The target is the bacterial ribonuclease VapC.

Target sequence: MSAPAGPLDALGRVVVDASVAIKWFVPEIHAAAARRLLREGLTLLAPDLIWAEVANALWRKWREQELPAEAVEGILDDFRRYPLHITSGESLYDVAWPVAQGSGRTFYDSLYLALAMSNGCPMVTADLRFYNAIKDTPWGRYCLWVEDVP

Starting minibinder sequence: MPRIMYYYVKPPVLDSDGDPVRVQGYLRIEEDDDDRITSATVIVTDENGNRVASASLDETLDPDEVYTFTVDVTADDDGTITADLTVTQ

The two are predicted to dock like this:
């Protein structure tokens, strides 16, 4: 499977999902790779859904006793200071619906792909199940595995 | 842009009777784009979520070094919780 068109540094834009954003703040596998996206010259895009998805992932970590409540609060405060360029999910529906229909991914997952396609740039994910589901489809050209980001 | 990492801390703490004190916390480390550590703060909370101790690093740490952060949490005879944060190479 060929990589997405053009080198990443020449594009200057990537879409990030919640699996990547969580790894900016917690020392999980792939955290170092995810943190390389926090560099000058790279514009970080996301659909507005990302706020809810990150909050829910942190809520689960608290429920499972992997983080104290105060750390969740701190992470959410820190995360909103990050310079994400947020796009309304509503503006993406016309692209996301055919993606969800054709790819078999949820509408939520398809919003990330839709944003990447609309901008002509890749999305980066640390969700291996998602990545494996799309890498060999026509949509795979828009998705980079987090460890494959140069 | 700042890079911020949270480490969960579950220190073993005993009171003056030798009974476990139920506390937890986190260490928040902030780095700049050059990998300098610009802020390191530990917050300790009790089982109800109340902050019972904190400590901060008062220096900027240069990049290209490996640092070990040690969080020490103790309880005194009246139940006051104290946190100490030290860094070594």
């Amino acid at each position: 499977m060929s990589a997405p068109a053009g080198p990443l540094d020449a594009l200057g834009r990537v879409v990030v999902d919640a699996s990547v954003a969580i790894k900016w703040f917690v020392p999980e596998i792939h955290a170092a790779a995810a943190r390389r996206l926090l560099r000058e010259g790279l514009t970080l895009l996301a659909p507005d859904l990302i706020w809810a998805e990150v909050a829910n992932a942190l809520w689960r970590k608290w429920r499972e006793q992997e983080l104290p409540a105060e750390a969740v609060e701190g992470i959410l405060d820190d995360f909103r200071r990050y310079p994400l360029h947020i796009t309304s999910g509503e503006s993406l529906y016309d692209v996301a619906w055919p993606v969800a229909q054709g790819s078999g991914r949820t509408f939520y997952d398809s919003l990330y792909l839709a944003l990447a396609m609309s901008n002509g740039c890749p999305m980066v994910t640390a969700d291996l199940r998602f990545y494996n589901a799309i890498k060999d489809t026509p949509w795979g050209r828009y998705c980079l595995w987090v460890e494959d980001v140069p | 842009m700042p890079r911020i990492m949270y480490y969960y801390v579950k220190p073993p703490v005993l009171d003056s009777d030798g009974d476990p004190v139920r506390v937890q916390g986190y260490l928040r480390i902030e780095e700049d784009d050059d990998d300098r550590i610009t802020s390191a703060t530990v917050i300790v909370t009790d089982e109800n979520g109340n902050r019972v101790a904190s400590a901060s690093l008062d220096e900027t740490l240069d990049p290209d070094e490996v640092y070990t952060f040690t969080v020490d949490v103790t309880a005194d005879d009246d139940g006051t919780i104290t946190a100490d944060l030290t860094v070594t190479q």

Every structure and binding outcome here is a model's prediction for that variant, not a measurement.

The first mutant makes the change P2I in the starting binder, which serves as the reference. Binder Pro2 lies in the N-terminal loop, where its backbone forms a hydrogen bond with target Tyr82. Predicted binding is far weaker. The model cannot place the mutant reliably, so there are no new contacts to read. Proline's ring may hold this loop in a shape that isoleucine does not maintain. The change is dropped.

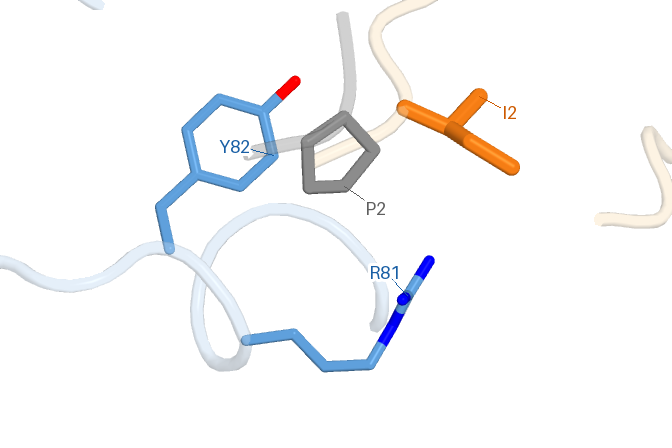
P2I overlaid on the reference pose, with the old side chain in gray, the new one in orange, and target Arg81 and Tyr82 in blue. In every panel, a dashed line is a polar contact in that particular model; the text goes by what most predictions agree on, which may be fewer bonds.

The next mutant combines M1F and Y8H. Binder Met1 rests against target Leu38 and Pro83, while binder Tyr8, on the first strand, covers target Glu66, Leu67 and Pro68. Predicted affinity decreases sharply, and the reference stands. No dependable binding geometry emerges. Two separate patches are altered at once, so the loss cannot be assigned to either.

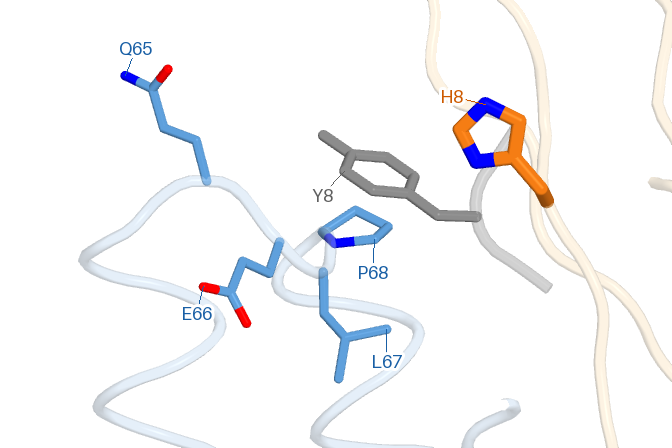
Y8H overlaid on the reference pose beside target Gln65, Glu66, Leu67 and Pro68.

I4P, V9L and D35G come together. Binder Ile4, on the first strand, touches target Phe25 and Asp78, and its backbone hydrogen-bonds to target Arg35 and Tyr82. Binder Val9 and Asp35 have no consistent target contact. The modelled interaction gets stronger, and this mutant becomes the reference. Pro4 keeps the isoleucine's contacts except the bond to Tyr82, which binder Pro2 also loses. Binder Arg3 gains hydrogen bonds with target Arg35 and Leu38, and binder Tyr8 reaches target Gln65. The strand may be seated better, though no single change can take the credit.

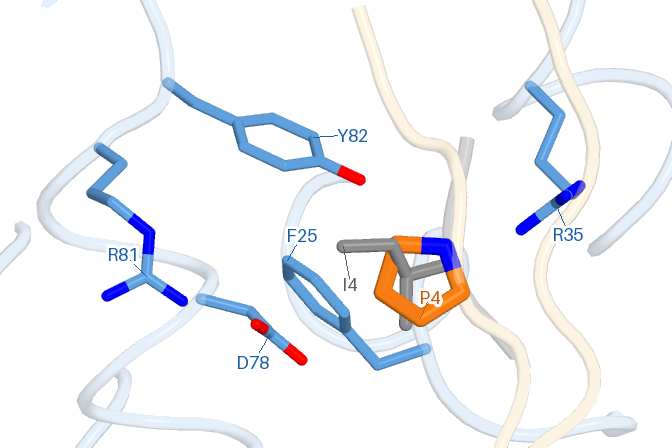
I4P among target Phe25, Arg35, Asp78, Arg81 and Tyr82.

Another mutant carries P4I, Y8F and D84T. Binder Pro4 sits against target Phe25 and Asp78, binder Tyr8 spans target Gln65 through Pro68, and binder Asp84 has no regular partner on the target. Predicted affinity is about the same, so the reference is kept. Ile4 touches the same pair, backbone bonds to target Tyr82 replace those to target Arg35, and Phe8 retains target Glu66 and Pro68. The two arrangements appear comparable, which cautions against crediting the earlier gain to proline alone.

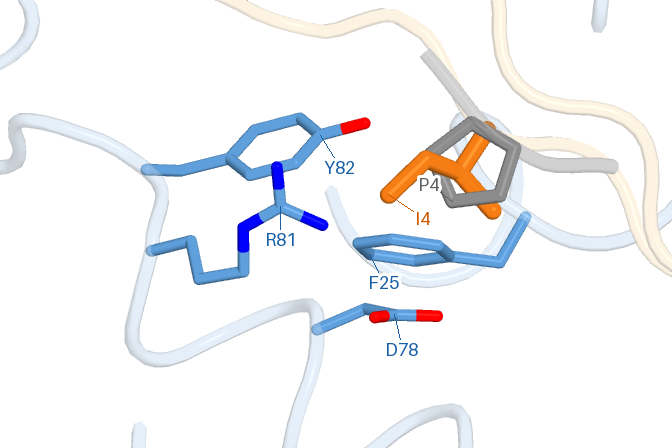
P4I with target Phe25, Asp78, Arg81 and Tyr82.

G25I adds a side chain on the binder's second strand, where Gly25 only grazes target Pro68. By the model, this mutant is more likely to bind, and it is the new reference. Ile25 itself makes no lasting target contact, but neighbouring Tyr26 gains a hydrogen bond to target Glu70, while binder Tyr8 leaves target Gln65. The benefit is probably indirect: a beta-branched residue suits a strand better than flexible glycine and may steady the sheet facing the target.

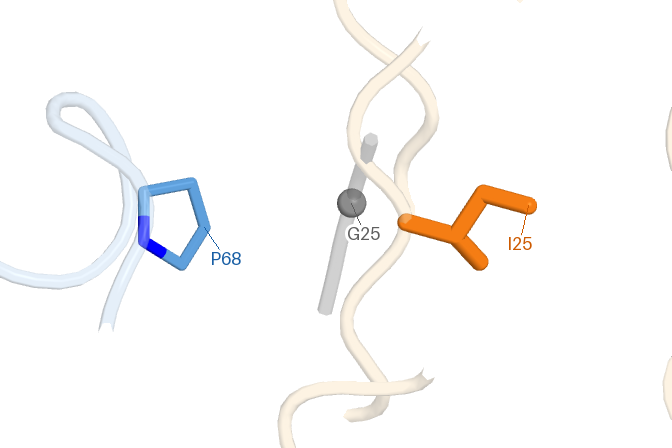
G25I near target Pro68.

Y6I, Q24I and Y26H alter the first and second strands. Binder Tyr6 pairs backbone to backbone with target Phe25, lies along target Ala71, Gly74 and Ile75, and hydrogen-bonds to target Asp78 and the Gly74 backbone. Binder Gln24 touches target Pro68, and binder Tyr26 covers target Pro68, Glu70 and Ala71. The modelled interaction gets much weaker, and the mutant is set aside. Its position on the target is uncertain. Smaller side chains may leave the target helix poorly covered, though the changes cannot be separated.

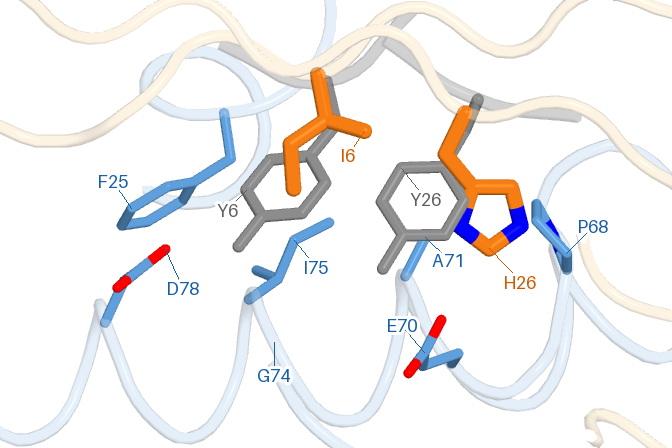
Y6I and Y26H overlaid on the reference pose with target Phe25, Pro68, Glu70, Ala71, Gly74, Ile75 and Asp78.

M1F is now paired with Y26F. In the reference, binder Met1 touches target Tyr82 and Pro83, and binder Tyr26 lies over target Pro68, Glu70 and Ala71, hydrogen-bonding to the glutamate. Predicted affinity increases, and both changes enter the reference. Phe1 contacts target Leu38 as well as Tyr82 and Pro83, and Phe26 keeps the ring contacts without the hydrogen bond. The hydroxyl therefore seems dispensable, and better nonpolar packing at either site could account for the gain.

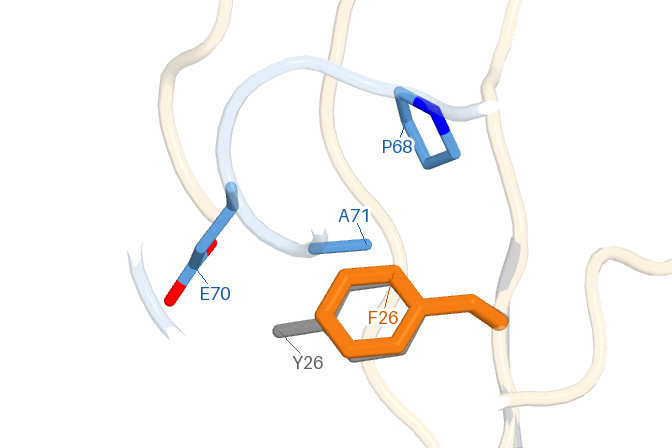
Y26F against target Pro68, Glu70 and Ala71.

R3E and F26N follow. Binder Arg3 leans on target Leu38 and hydrogen-bonds to that residue's backbone, while its own backbone bonds to target Arg35. Binder Phe26 covers target Pro68, Glu70 and Ala71. The model finds this mutant far less likely to bind, leaving the reference as it is. There is no trustworthy complex to inspect. Reversing the charge at position 3 or trading a ring for a small polar group at position 26 could each be responsible.

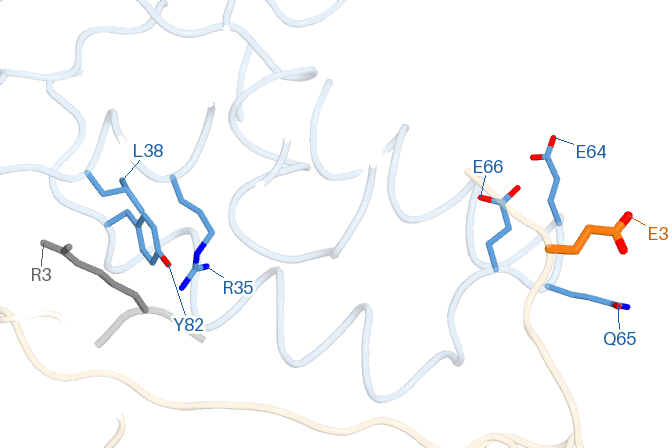
R3E overlaid on the reference pose, with target residues including Arg35, Leu38 and Tyr82.

M5E changes the middle of the first strand, where binder Met5 nestles among target Phe25, Val26, Pro27 and Arg35. Predicted binding is much weaker, and methionine stays. Glu5 forms a salt bridge with Arg35 and still touches Val26 and Pro27, but it loses Phe25, and the backbones of binder Arg3 and Pro4 let go of Arg35. A charge pair apparently cannot replace a flexible, nonpolar side chain in this largely hydrophobic site.

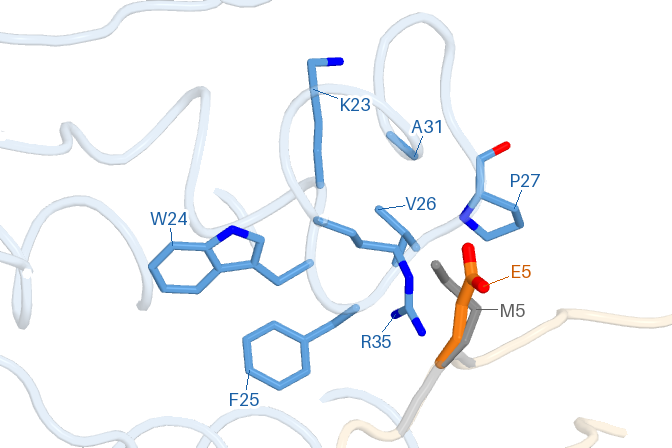
M5E with nearby target residues, including Phe25, Val26, Pro27 and Arg35.

The next pair is E31R and I43T. Binder Glu31 forms a salt bridge with target Arg35, and binder Ile43 just brushes target Glu70. Predicted binding is essentially unchanged, and neither change is adopted. Arg31 has no stable target contact, Thr43 remains marginal, and binder Pro4 loses its backbone bond to Arg35. The salt bridge seems to contribute little, as is common for charge pairs that water can reach.

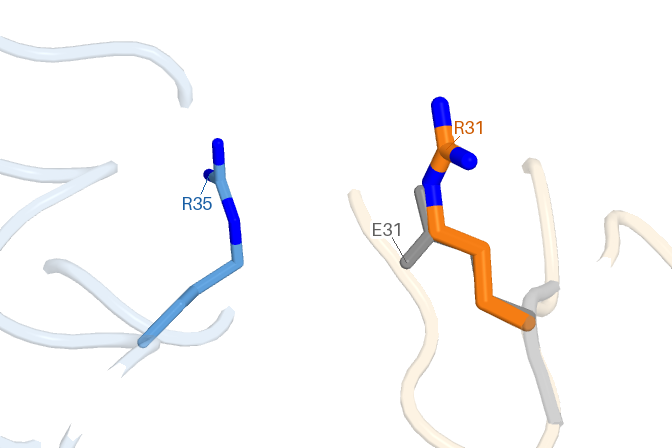
E31R near target Arg35.

Y8H is tried with I43V and D84T. Binder Tyr8 rests on target Glu66, Leu67 and Pro68, binder Ile43 skims target Glu70, and binder Asp84 makes no consistent contact. The modelled interaction holds about level, so the reference remains. His8 keeps the tyrosine's contacts and adds a hydrogen bond to the Glu66 backbone, while the other changes add none. This mutant contains both Phe1 and His8, the pair that fared so poorly in the starting binder, so their effect appears to depend on the surrounding sequence.

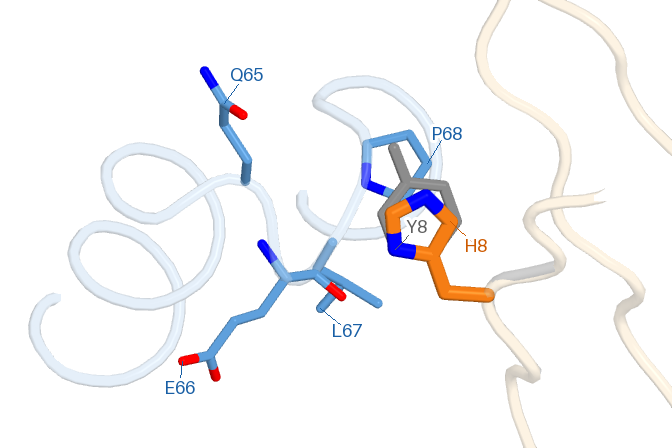
Y8H beside target Gln65, Glu66, Leu67 and Pro68.

R3Q, Y6F and Y7M all fall on the first strand. Binder Arg3 bonds to target Arg35 and Leu38, binder Tyr6 to target Phe25, Gly74 and Asp78, and binder Tyr7 touches target Pro27. Predicted affinity decreases steeply, and the changes are discarded. The model settles on no reliable placement. Phenylalanine lacks the hydroxyl that lets Tyr6 bond to Gly74 and Asp78, which is one plausible cause, but the other changes may matter as much.

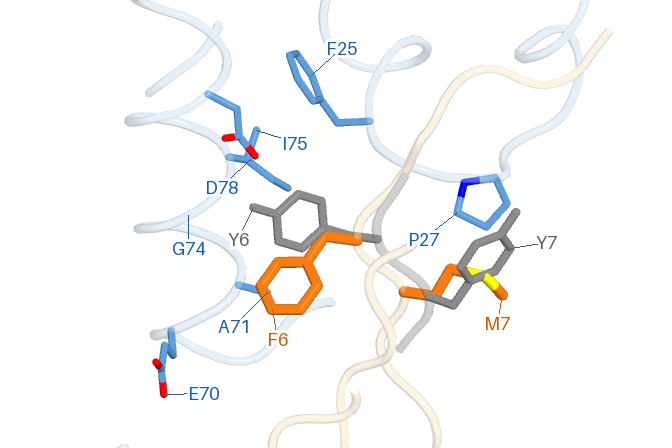
Y6F and Y7M overlaid on the reference pose, with target residues including Phe25, Pro27, Gly74 and Asp78.

R3E is next combined with R51Y. Binder Arg3 engages target Arg35 and Leu38, and binder Arg51 reaches from a loop to form a salt bridge with target Glu70. This mutant is much less likely to bind, by the model, and is not kept. Its contacts cannot be read with confidence. Both mutants carrying Glu3 fare badly, which casts suspicion on that change, although neither tests it alone.

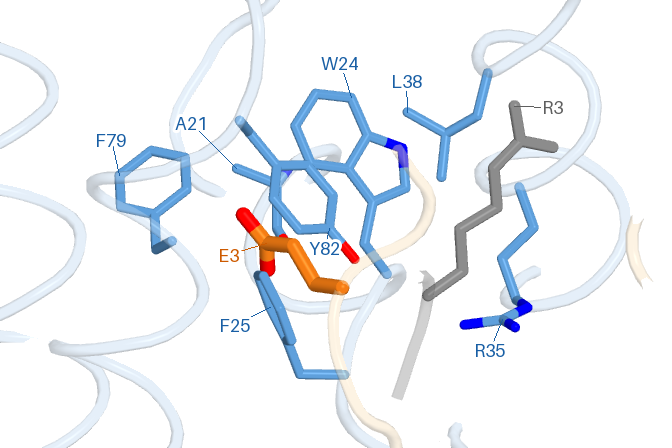
R3E overlaid on the reference pose, with target residues including Phe25, Arg35, Leu38 and Tyr82.

K10Y accompanies E31R in the following mutant. Binder Lys10, in a loop, hydrogen-bonds to the backbone of target Gln65, and binder Glu31 pairs with target Arg35. Predicted binding is weaker, so the reference holds. Tyr10 only skims target Gln65 and Glu66, Arg31 sits near the like-charged Arg35, and binder Pro4 loses its backbone bond to that arginine. Since E31R was tolerated earlier, losing the lysine's bond is a likely cause, though charge repulsion may contribute here.

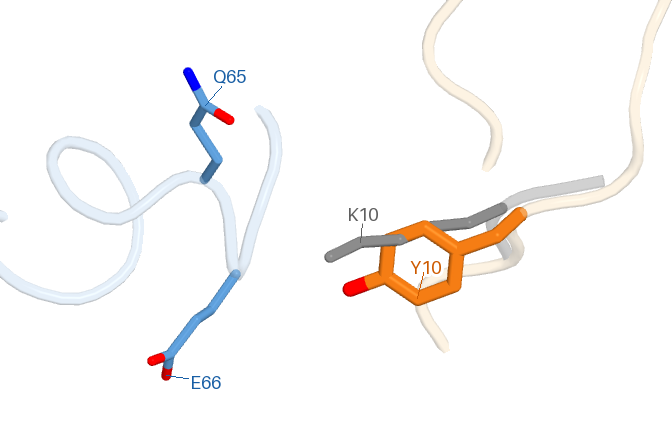
K10Y next to target Gln65 and Glu66.

M5H replaces the binder methionine that contacts target Phe25, Val26, Pro27 and Arg35. The modelled interaction gets far weaker, and the change is rejected. His5 touches and hydrogen-bonds to Arg35 but loses the nonpolar residues, and binder Pro4 loses its bond to Arg35. As with glutamate, a polar link to the arginine seems a poor exchange for hydrophobic contact with the target loop.

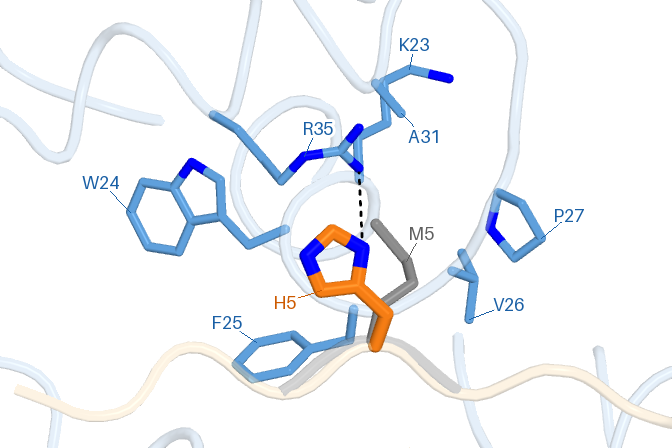
M5H with surrounding target residues, including Phe25, Val26, Pro27 and Arg35.

T88S lies on the binder's sixth strand, where Thr88 has no persistent contact with the target. Predicted affinity hardly moves, and the reference is retained. Ser88 makes no such contact either, so the lost methyl group probably has no bearing on the interface.

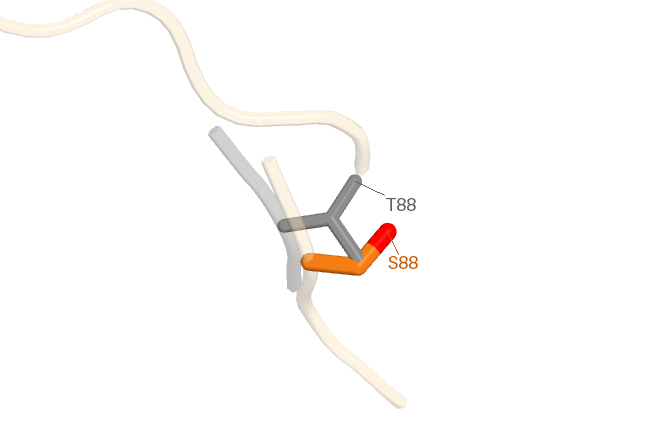
T88S, with no target residue close enough to draw.

V66T changes a binder loop residue, Val66, that has no regular target partner. By the model, the mutant is about as likely to bind as the reference, which stays in place. Thr66 also remains off the interface, where a polar side chain of similar shape seems easily accommodated.

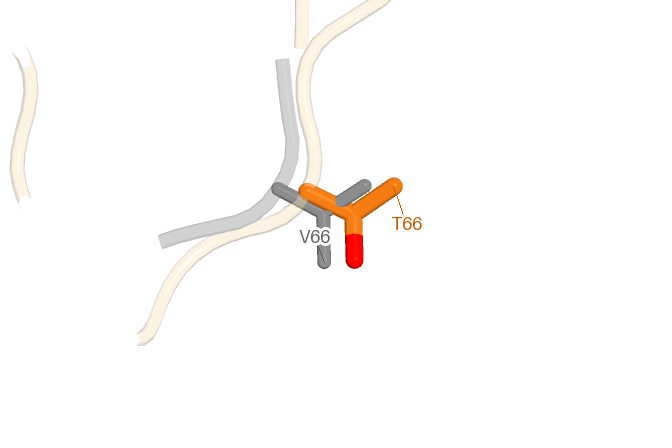
V66T, with no target residue within drawing range.

R3I alters binder Arg3, which lies against target Leu38, bonds to its backbone, and uses its own backbone to bond to target Arg35. Predicted binding is far weaker, and arginine is kept. Ile3 preserves the Leu38 packing and the Arg35 bond, but its side chain cannot form a hydrogen bond. Binder Pro4 loses target Phe25 and Arg35, while binder Met5 gains target Trp24. The arginine's bond to the Leu38 backbone may help hold this end of the strand in position.

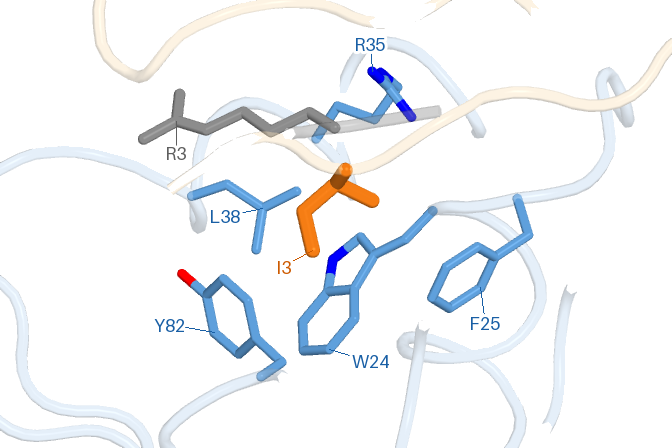
R3I with target Trp24, Phe25, Arg35, Leu38 and Tyr82.

The best design overall is the standing reference, which carries M1F, I4P, V9L, G25I, Y26F and D35G. Its predicted binding is far stronger than the starting binder's, and its interface is modelled with confidence.

Final sequence: FPRPMYYYLKPPVLDSDGDPVRVQIFLRIEEDDDGRITSATVIVTDENGNRVASASLDETLDPDEVYTFTVDVTADDDGTITADLTVTQ

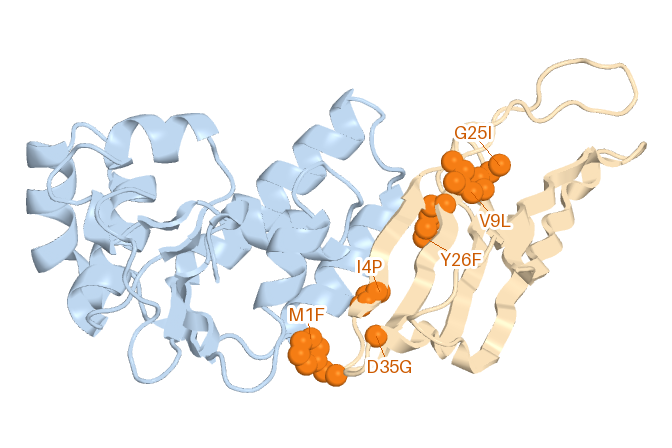
The whole final complex, with the target in pale blue, the binder in pale orange, and side chains that differ from the start as orange spheres.

The predictions favor a binder whose first strand pairs with the backbone of target Phe25 and presents Arg3, Met5 and Tyr6. Single changes give the clearest evidence: binder position 2 prefers proline to isoleucine, position 3 favors arginine, which can bond to the backbone of target Leu38, and position 5 favors a flexible nonpolar side chain against target Phe25, Val26 and Pro27. Combined changes suggest keeping binder Tyr6 against target Gly74 and Asp78, an aromatic ring at position 26 over target Pro68 and Ala71, and Lys10 by target Gln65. Phenylalanine at position 1 suits target Leu38, Tyr82 and Pro83, and isoleucine at position 25 helps without a steady contact of its own. In the later designs, position 8 accepts several kinds of ring, and the changes tried at 43, 66, 84 and 88 make little difference.

The predictions disfavor glutamate or histidine at binder position 5, isoleucine and probably glutamate at position 3, and, less certainly, smaller side chains at positions 6 and 26. Above all, they argue against giving up hydrophobic contact with the target's Phe25 to Pro27 stretch for a new polar bond to target Arg35.